The target is a minor capsid protein from Priestia, or possibly one domain of it, and the binder is a nanobody of 115 residues. The site combines a helix and its following loop with a second region of helix, loop and strand that bears several acidic side chains. All judgments of binding here rest on computed structures and interface evaluations, with no experimental measurement behind them.

Target sequence: MSIQDFIKFLKSFVSTPLYPNAFPATAPKQSIMVEVGQGLGSRGSISDVTLTLTVRAEQMGKAESISKDVINKLDGLTDEPIGESGQIVLIKSQQLVPSYLGKSDSDNHYYMNNFRVLVND

Starting nanobody: QVQLQESGGGLVQAGGSLRLSCAASGSYSSDNIMTWYRQAPGKQREWVATMNSDGILVYASSVEGRFTLSRDNAKNTVYLQMNSLKPEDTAVYYCNLRDGKKKYWGQGTQVTVSS

Here is the predicted structure of the unmutated complex.
């Protein structure tokens, strides 16, 4: 299960532009960085991973609004396809509200959301 | 309550085309997500294509470039135009509507592609 499989899956639920592992220089000011990390480990065909979505925007309220919408759309999802033959068993938000990370030198505001994701692949 | 009805399946020669329809009726929000799945005998259900609530279209790699989603809002119908069909596309095709956390399924339509 690759980060590109997660990006394609996320496009079904999230319309803000998505980028793996970094905000490229060409990315719109309003965009989301996606990171896939190790969770509690795998058991058989089920993988436990951390999905981290970092939202940026030039206005703090907009960055927060996008971040809250992401939580609302992803939290509690079950039985969703991912990749060629994978299945999202469960997505669970690790936060009730987005975590504010601060403002960058280029005046972007950042909010982070962590999700626990169980994938049957 | 939401009811989904698929149509447009049938038998077609390899290289041919079919258009599947998924007509939705009942009460559901405009922020719904419409997805096509398929299932061949003895295989797990496979994702085919999705139209998200903002109209963004996402396709499985196996069908990208050959299949096209579209919607007729006046008829509450989503279409899957399937071109350049291959025997590997043989399956029962299901449409699914997600409205918030609720999912609704159609009964499926058979697509058979002969070589």
């Amino acid at each position: 299960m690759s980060i590109q499989d997660f990006i394609k899956f996320l496009k079904s639920f999230v319309s803000t532009p998505l980028y793996p592992n970094a905000f490229p220089a060409t990315a719109p000011k309003q965009s989301i960085m996606v990171e896939v990390g190790q969770g509690l480990g795998s058991r058989g065909s089920i993988s436990d991973v951390t999905l981290t979505l970092t939202v940026r925007a030039e206005q703090m309220g907009k960055a927060e609004s996008i971040s809250k919408d992401v939580i609302n759309k992803l939290d509690g999802l079950t039985d969703e396809p991912i990749g060629e033959s994978g299945q999202i068993v469960l997505i669970k938000s690790q936060q009730l509200v987005p975590s504010y990370l601060g403002k960058s030198d280029s005046d972007n505001h950042y909010y982070m959301n962590n999700f626990r994701v169980l994938v049957n692949d | 309550q939401v009811q989904l009805q698929e149509s447009g399946g049938g038998l077609v020669q390899a290289g041919g085309s079919l258009r599947l329809s998924c007509a939705a009726s009942g009460s559901y929000s405009s922020d719904n997500i419409m997805t096509w799945y398929r299932q061949a005998p003895g295989k797990q259900r496979e994702w085919v294509a999705t139209m998200n609530s903002d109209g963004i279209l996402v396709y499985a790699s196996s069908v990208e470039g050959r299949f096209t989603l579209s919607r007729d809002n006046a008829k509450n119908t989503v279409y899957l135009q399937m071109n350049s069909l291959k025997p590997e596309d043989t399956a029962v095709y299901y449409c699914n509507l997600r409205d918030g956390k609720k999912k609704y399924w159609g009964q499926g339509t058979q697509v058979t592609v002969s070589s």

Residues are numbered sequentially along each chain, without an antibody numbering scheme. Each trial makes one replacement in the template, the best design so far, and is compared with it. Replacements are always in the binder, either in its framework or in the loops CDR1, CDR2 and CDR3.

The first trial is Ser53→Ile in CDR2, where the serine only grazes the target's Lys73. The modelled interface deteriorates, and no reliable pose emerges. A larger, branched hydrocarbon may fit poorly here, although so faint an original contact explains little.

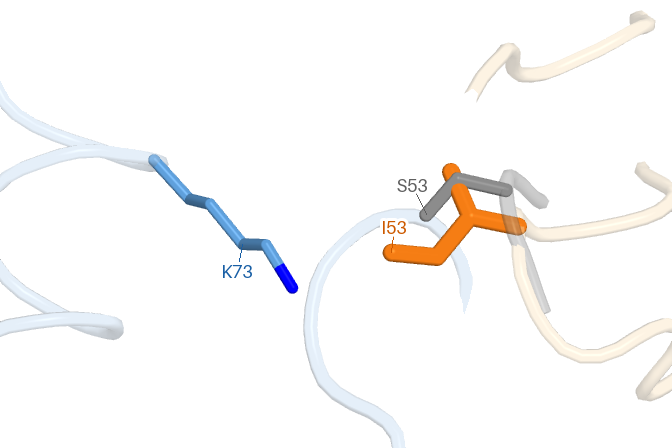
Ser53→Ile near the target's Lys73, with the old side chain in gray, the new one in orange and target residues in blue. Throughout, dashed lines are the polar contacts of just the one model drawn; the text goes by what most predictions agree on, which may be fewer bonds.

Ile56→Gly removes a CDR2 side chain that rests against the target's Ser15. The variant scores far below the template and cannot be placed with confidence. Glycine offers no side chain for packing and makes a backbone more flexible, and either effect could unsettle this loop.

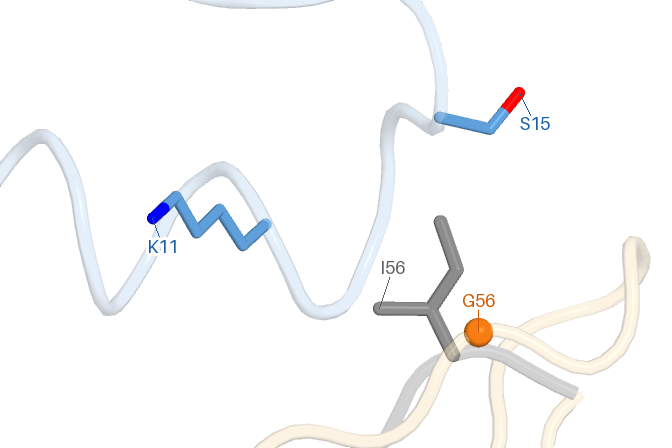
Ile56→Gly with the target's Lys11 and Ser15.

Arg98→Glu reverses the charge of a CDR3 residue that forms a salt bridge with the target's Glu80. The modelled interface deteriorates sharply, leaving the pose uncertain. The likely cause is that an attractive pair of charges has become a repulsive one.

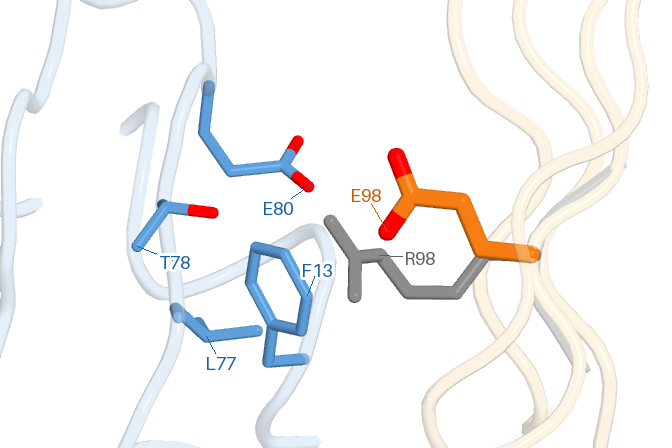
Overlay of Arg98→Glu with the target's Phe13, Leu77, Thr78 and Glu80.

In CDR1, Ile33→Pro replaces a side chain that lies against the target's Phe13. This design scores below the template. Pro33 makes no consistent contact with the target, probably because its ring folds back onto the backbone and lacks the reach of isoleucine.

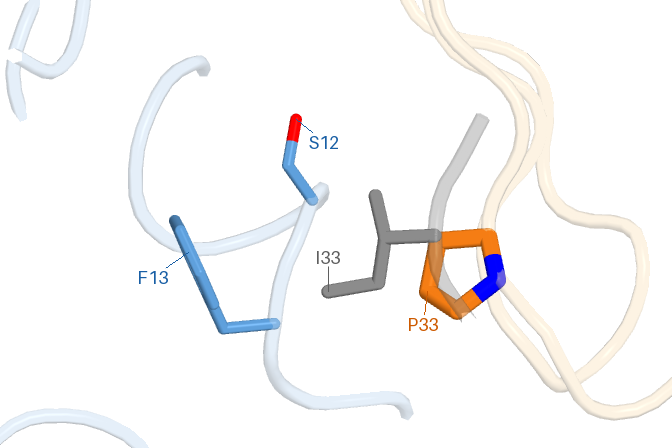
Ile33→Pro with the target's Ser12 and Phe13.

Arg98→Phe puts an aromatic ring in place of the CDR3 partner of the target's Glu80. The result falls far below the template, with no dependable pose. Phenylalanine is large but cannot pair with a carboxylate, which suggests that bulk is no substitute for the arginine's charge.

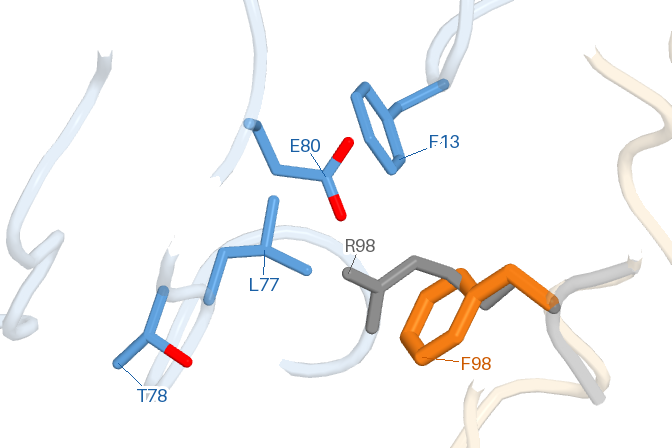
Overlay of Arg98→Phe with the target's Phe13, Leu77, Thr78 and Glu80.

Val58→Glu introduces an acid in CDR2, where valine packs against the target's Lys8 and Lys11. The modelled interface deteriorates greatly, and the binder finds no convincing placement. Nearby lysines do not guarantee a salt bridge. The valine may sit against their hydrocarbon stems, where a longer, charged group would be hard to accommodate.

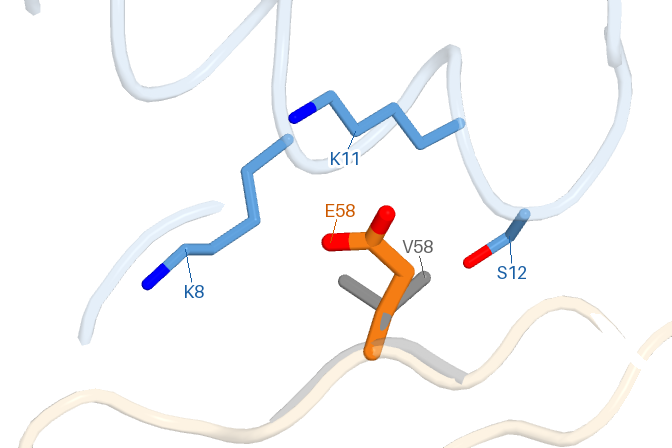
Overlay of Val58→Glu with the target's Lys8, Lys11 and Ser12.

Asn52→His changes a CDR2 residue that hydrogen-bonds to the backbone of the target's Lys11 and touches Ser12. The modelled interface improves greatly, and this design becomes the template. His52 keeps both contacts and extends its packing across the target's Phe13, Val14 and Ser15. The pose also shifts, bringing the binder's Ile33 against the target's Lys73 and framework Gln44 against Pro81 and Ser85. Meanwhile the binder's Tyr37 and Trp47 leave Pro81, and Asp54 stops packing on Ser15. The flat, polar imidazole ring seems to suit the end of the target's helix, though the new pose may supply part of the gain.

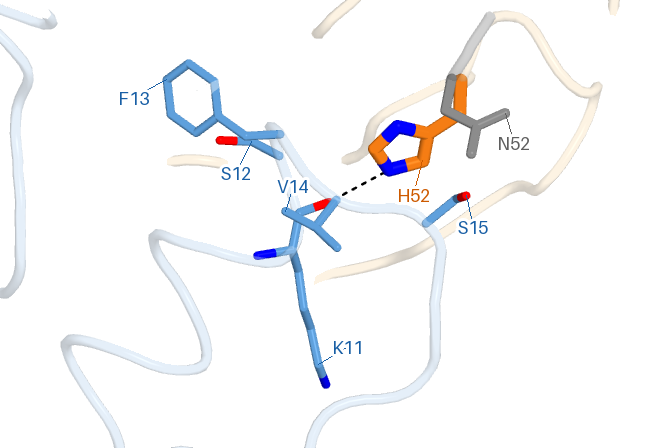
Overlay of Asn52→His with the target's Lys11, Ser12, Phe13, Val14 and Ser15.

Thr50→Trp enlarges a CDR2 residue that sits against the target's Ser12. The variant scores far below the His52 template and yields no trustworthy pose. An indole ring probably needs much more room than this position offers.

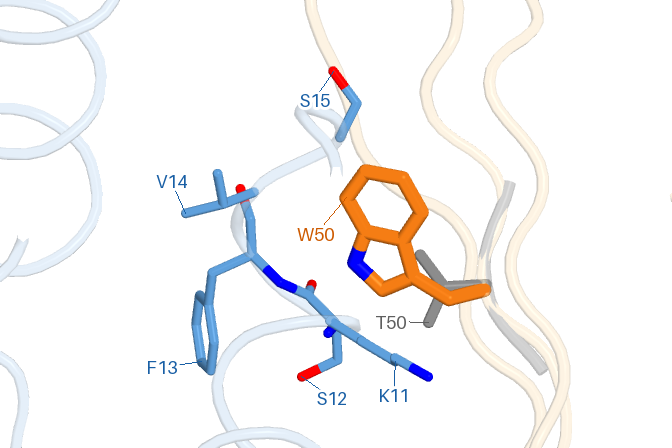
Overlay of Thr50→Trp with the target's Lys11 through Ser15.

Arg98→Ser shortens the CDR3 side chain, which in this template packs on the target's Phe13 as well as pairing with Glu80. The modelled interface deteriorates severely, and the pose is unresolved. Serine is polar, but it is uncharged and presumably too short to serve either partner.

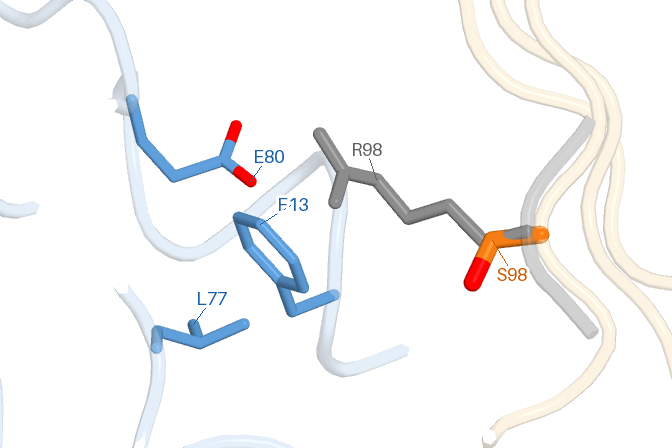
Overlay of Arg98→Ser with the target's Phe13, Leu77 and Glu80.

Val58→Thr exchanges a methyl group for a hydroxyl at a CDR2 position that now packs on the target's Lys11. The design scores above the template and takes its place. Thr58 hydrogen-bonds to the backbone of Lys11. The binder's Thr50 and Lys103 gain hydrogen bonds to the backbone of the target's Ser12 and Thr78, respectively, while Ile33 loses its contact with Phe13. Threonine probably helps by adding a polar group while preserving the compact shape of valine.

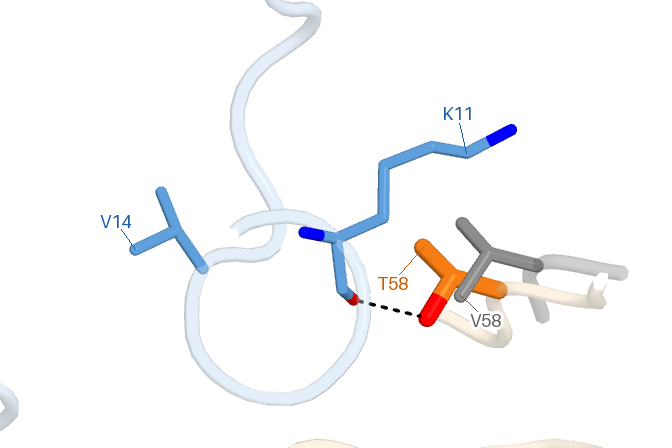
Val58→Thr with the target's Lys11 and Val14.

Lys103→Ser alters a CDR3 residue that bonds to the backbone of the target's Thr78 and forms a salt bridge with Glu80. The modelled interface deteriorates. Ser103 has no stable contact with the target, suggesting that this acidic region calls for a long, positively charged side chain.

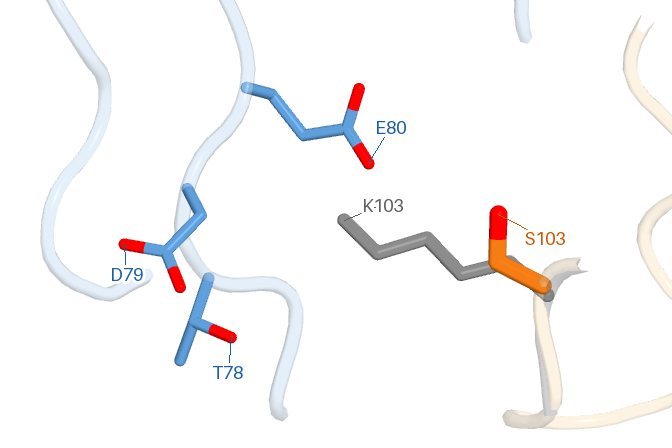
Lys103→Ser with the target's Thr78, Asp79 and Glu80.

Asp54→Gly removes a CDR2 side chain that hydrogen-bonds to the target's Ser15. The variant scores below the template. Glycine makes no lasting contact, so the lost bond is a plausible cause, perhaps together with a looser loop.

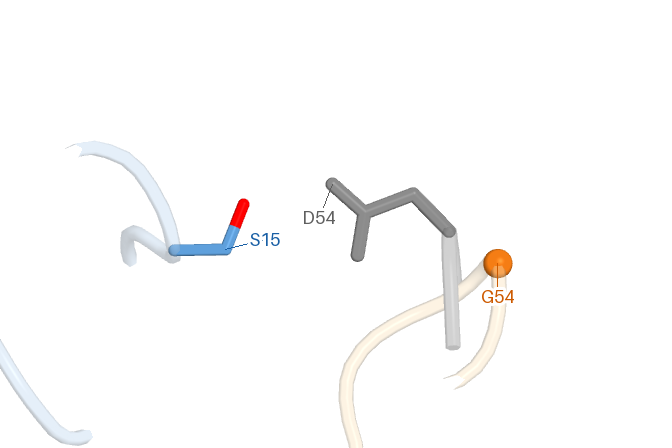
Asp54→Gly with the target's Ser15.

Arg98→Lys retains the positive charge at the CDR3 position that meets the target's Phe13 and Glu80. The modelled interface deteriorates. Lys98 still packs on Phe13 but forms no salt bridge, and Glu80 gains a hydrogen bond from the binder's Tyr37. Lysine costs less than glutamate, phenylalanine or serine did in earlier templates, yet the reach and broad guanidinium group of arginine appear to matter in addition to charge.

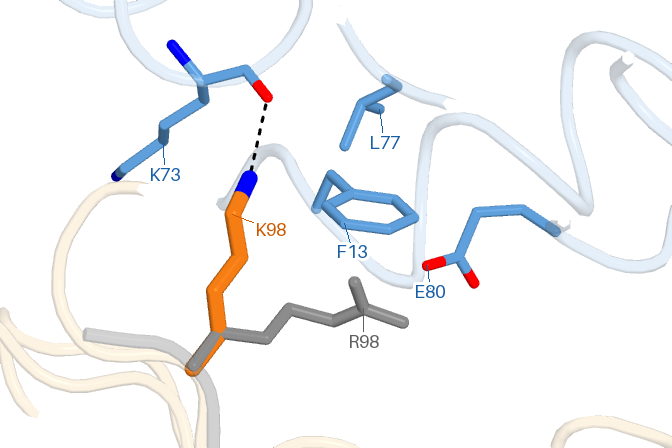
Arg98→Lys with the target's Phe13, Lys73, Leu77 and Glu80.

Thr58→Tyr places a large phenolic side chain in CDR2, where threonine bonds to the backbone of the target's Lys11. This design scores below the template. Tyr58 packs on Lys11 and Ser15 and bonds to the backbone of Ser15 instead. The binder's Ile33 regains the target's Phe13, but Thr50 loses its bond to Ser12. The binder's Gln44 leaves Pro81 and trades a backbone bond with Gly86 for one with Ser85. The ring's new contacts seem not to repay these disturbances, so position 58 appears to prefer a compact, uncharged residue.

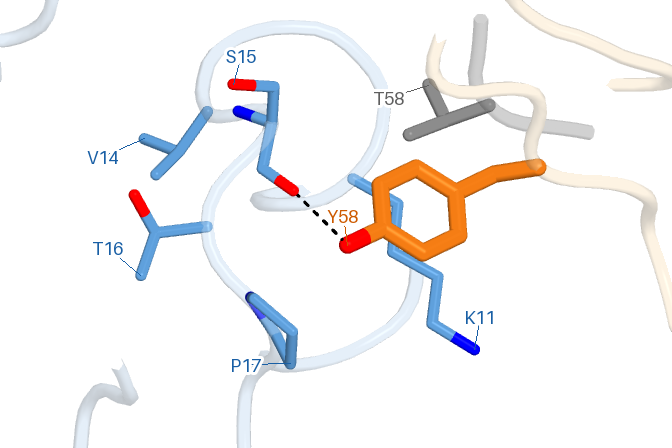
Thr58→Tyr with the target's Lys11, Val14, Ser15, Thr16 and Pro17.

Thr50→His replaces a CDR2 residue that now both packs on the target's Ser12 and bonds to its backbone. The modelled interface deteriorates sharply. His50 still touches Ser12 and hydrogen-bonds to it, but the backbone bond is gone. The binder's Trp47 leaves Ser12, and Thr58 and Lys103 lose their bonds to the target's backbone. New contacts from the binder's Ile33, Trp47 and Lys101 to the target's Phe13, Lys8 and Lys73, respectively, do not compensate. As with tryptophan, a ring probably crowds this position.

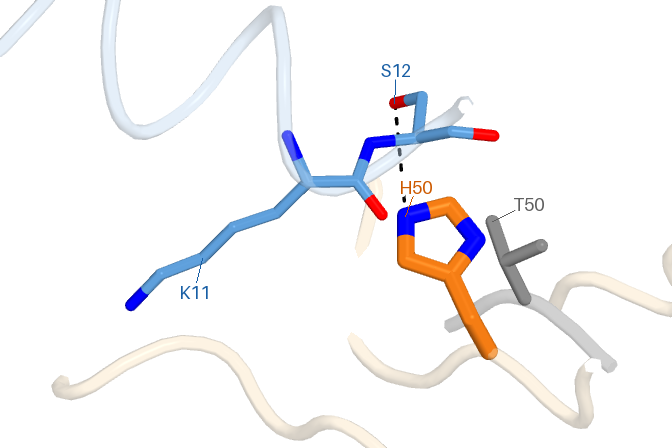
Thr50→His with the target's Lys11 and Ser12.

His52→Asn restores the original CDR2 residue, with Thr58 now present. The histidine bonds to the backbone of the target's Lys11 and covers Phe13, Val14 and Ser15. The variant scores far below the template. Asn52 keeps the Lys11 bond, touches Ser12 and bonds to Ser15, but loses the broader packing. Several starting contacts return, including the binder's Tyr37 on the target's Pro81, while Ile33 leaves Lys73 and Gln44 leaves Pro81 and Ser85. Since both residues bond to Lys11, the advantage of histidine probably lies in its packing and the pose it supports.

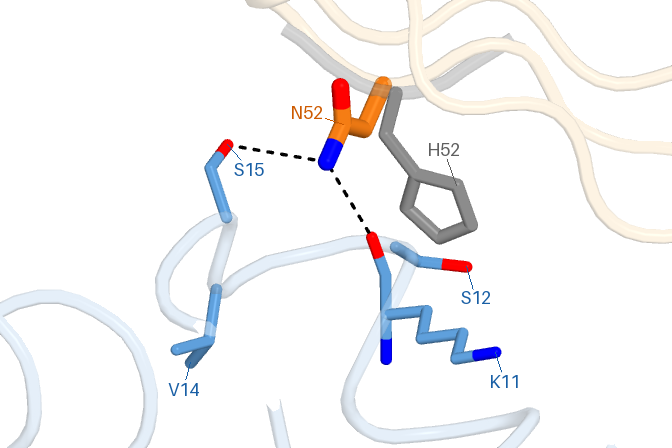
Overlay of His52→Asn with the target's Lys11, Ser12, Val14 and Ser15.

Thr35→Leu lengthens a CDR1 side chain that only brushes the target's Ser12. The modelled interface improves, and the replacement is kept. Leu35 packs against Ser12, apparently filling space that threonine leaves open. The binder's Thr58 gains packing on the target's Lys11, and framework Glu64 forms a salt bridge with that lysine. His52 loses its bond to the Lys11 backbone, so that bond seems dispensable in this setting.

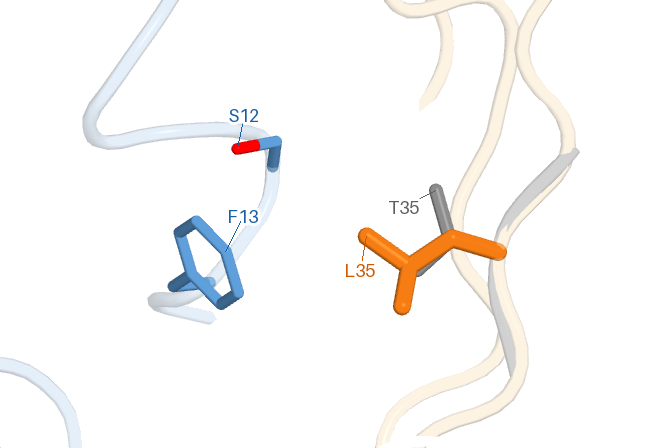
Thr35→Leu with the target's Ser12 and Phe13.

The best design overall carries Thr35→Leu, Asn52→His and Val58→Thr. It scores far above the starting nanobody, and its interface is predicted with confidence.

Final nanobody: QVQLQESGGGLVQAGGSLRLSCAASGSYSSDNIMLWYRQAPGKQREWVATMHSDGILTYASSVEGRFTLSRDNAKNTVYLQMNSLKPEDTAVYYCNLRDGKKKYWGQGTQVTVSS

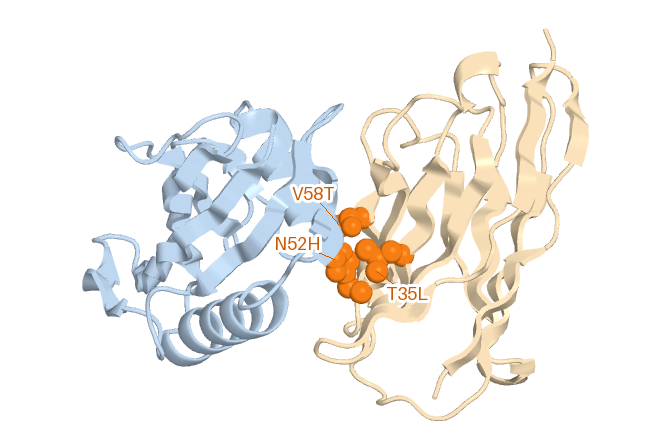
The whole final complex, with the target in pale blue, the binder in pale orange and the side chains that differ from the start as orange spheres.

The predictions favor a binder that fits closely along the target's Lys11 to Ser15. Histidine at binder position 52 supplies broad packing, threonines at 50 and 58 reach the target's backbone, and leucine at 35 meets Ser12. Asp54 and Ile56 engage Ser15 with a hydrogen bond and with packing, while Ile33 rests on Lys73. Opposite the target's Glu80, the predictions favor long, positive side chains, specifically arginine at 98 and lysine at 103. The binder's Gln44, Glu46, Trp47, Tyr59, Glu64 and Lys101 also contact the target in the final model, but no trial tests them.

The same predictions argue against rings at position 50, glutamate or tyrosine at 58, proline at 33, isoleucine at 53, glycine at 54 or 56, and shortening or neutralizing the basic residues that face Glu80. Added bulk is favored selectively, at positions 35 and 52, where it appears to extend packing along the target's surface.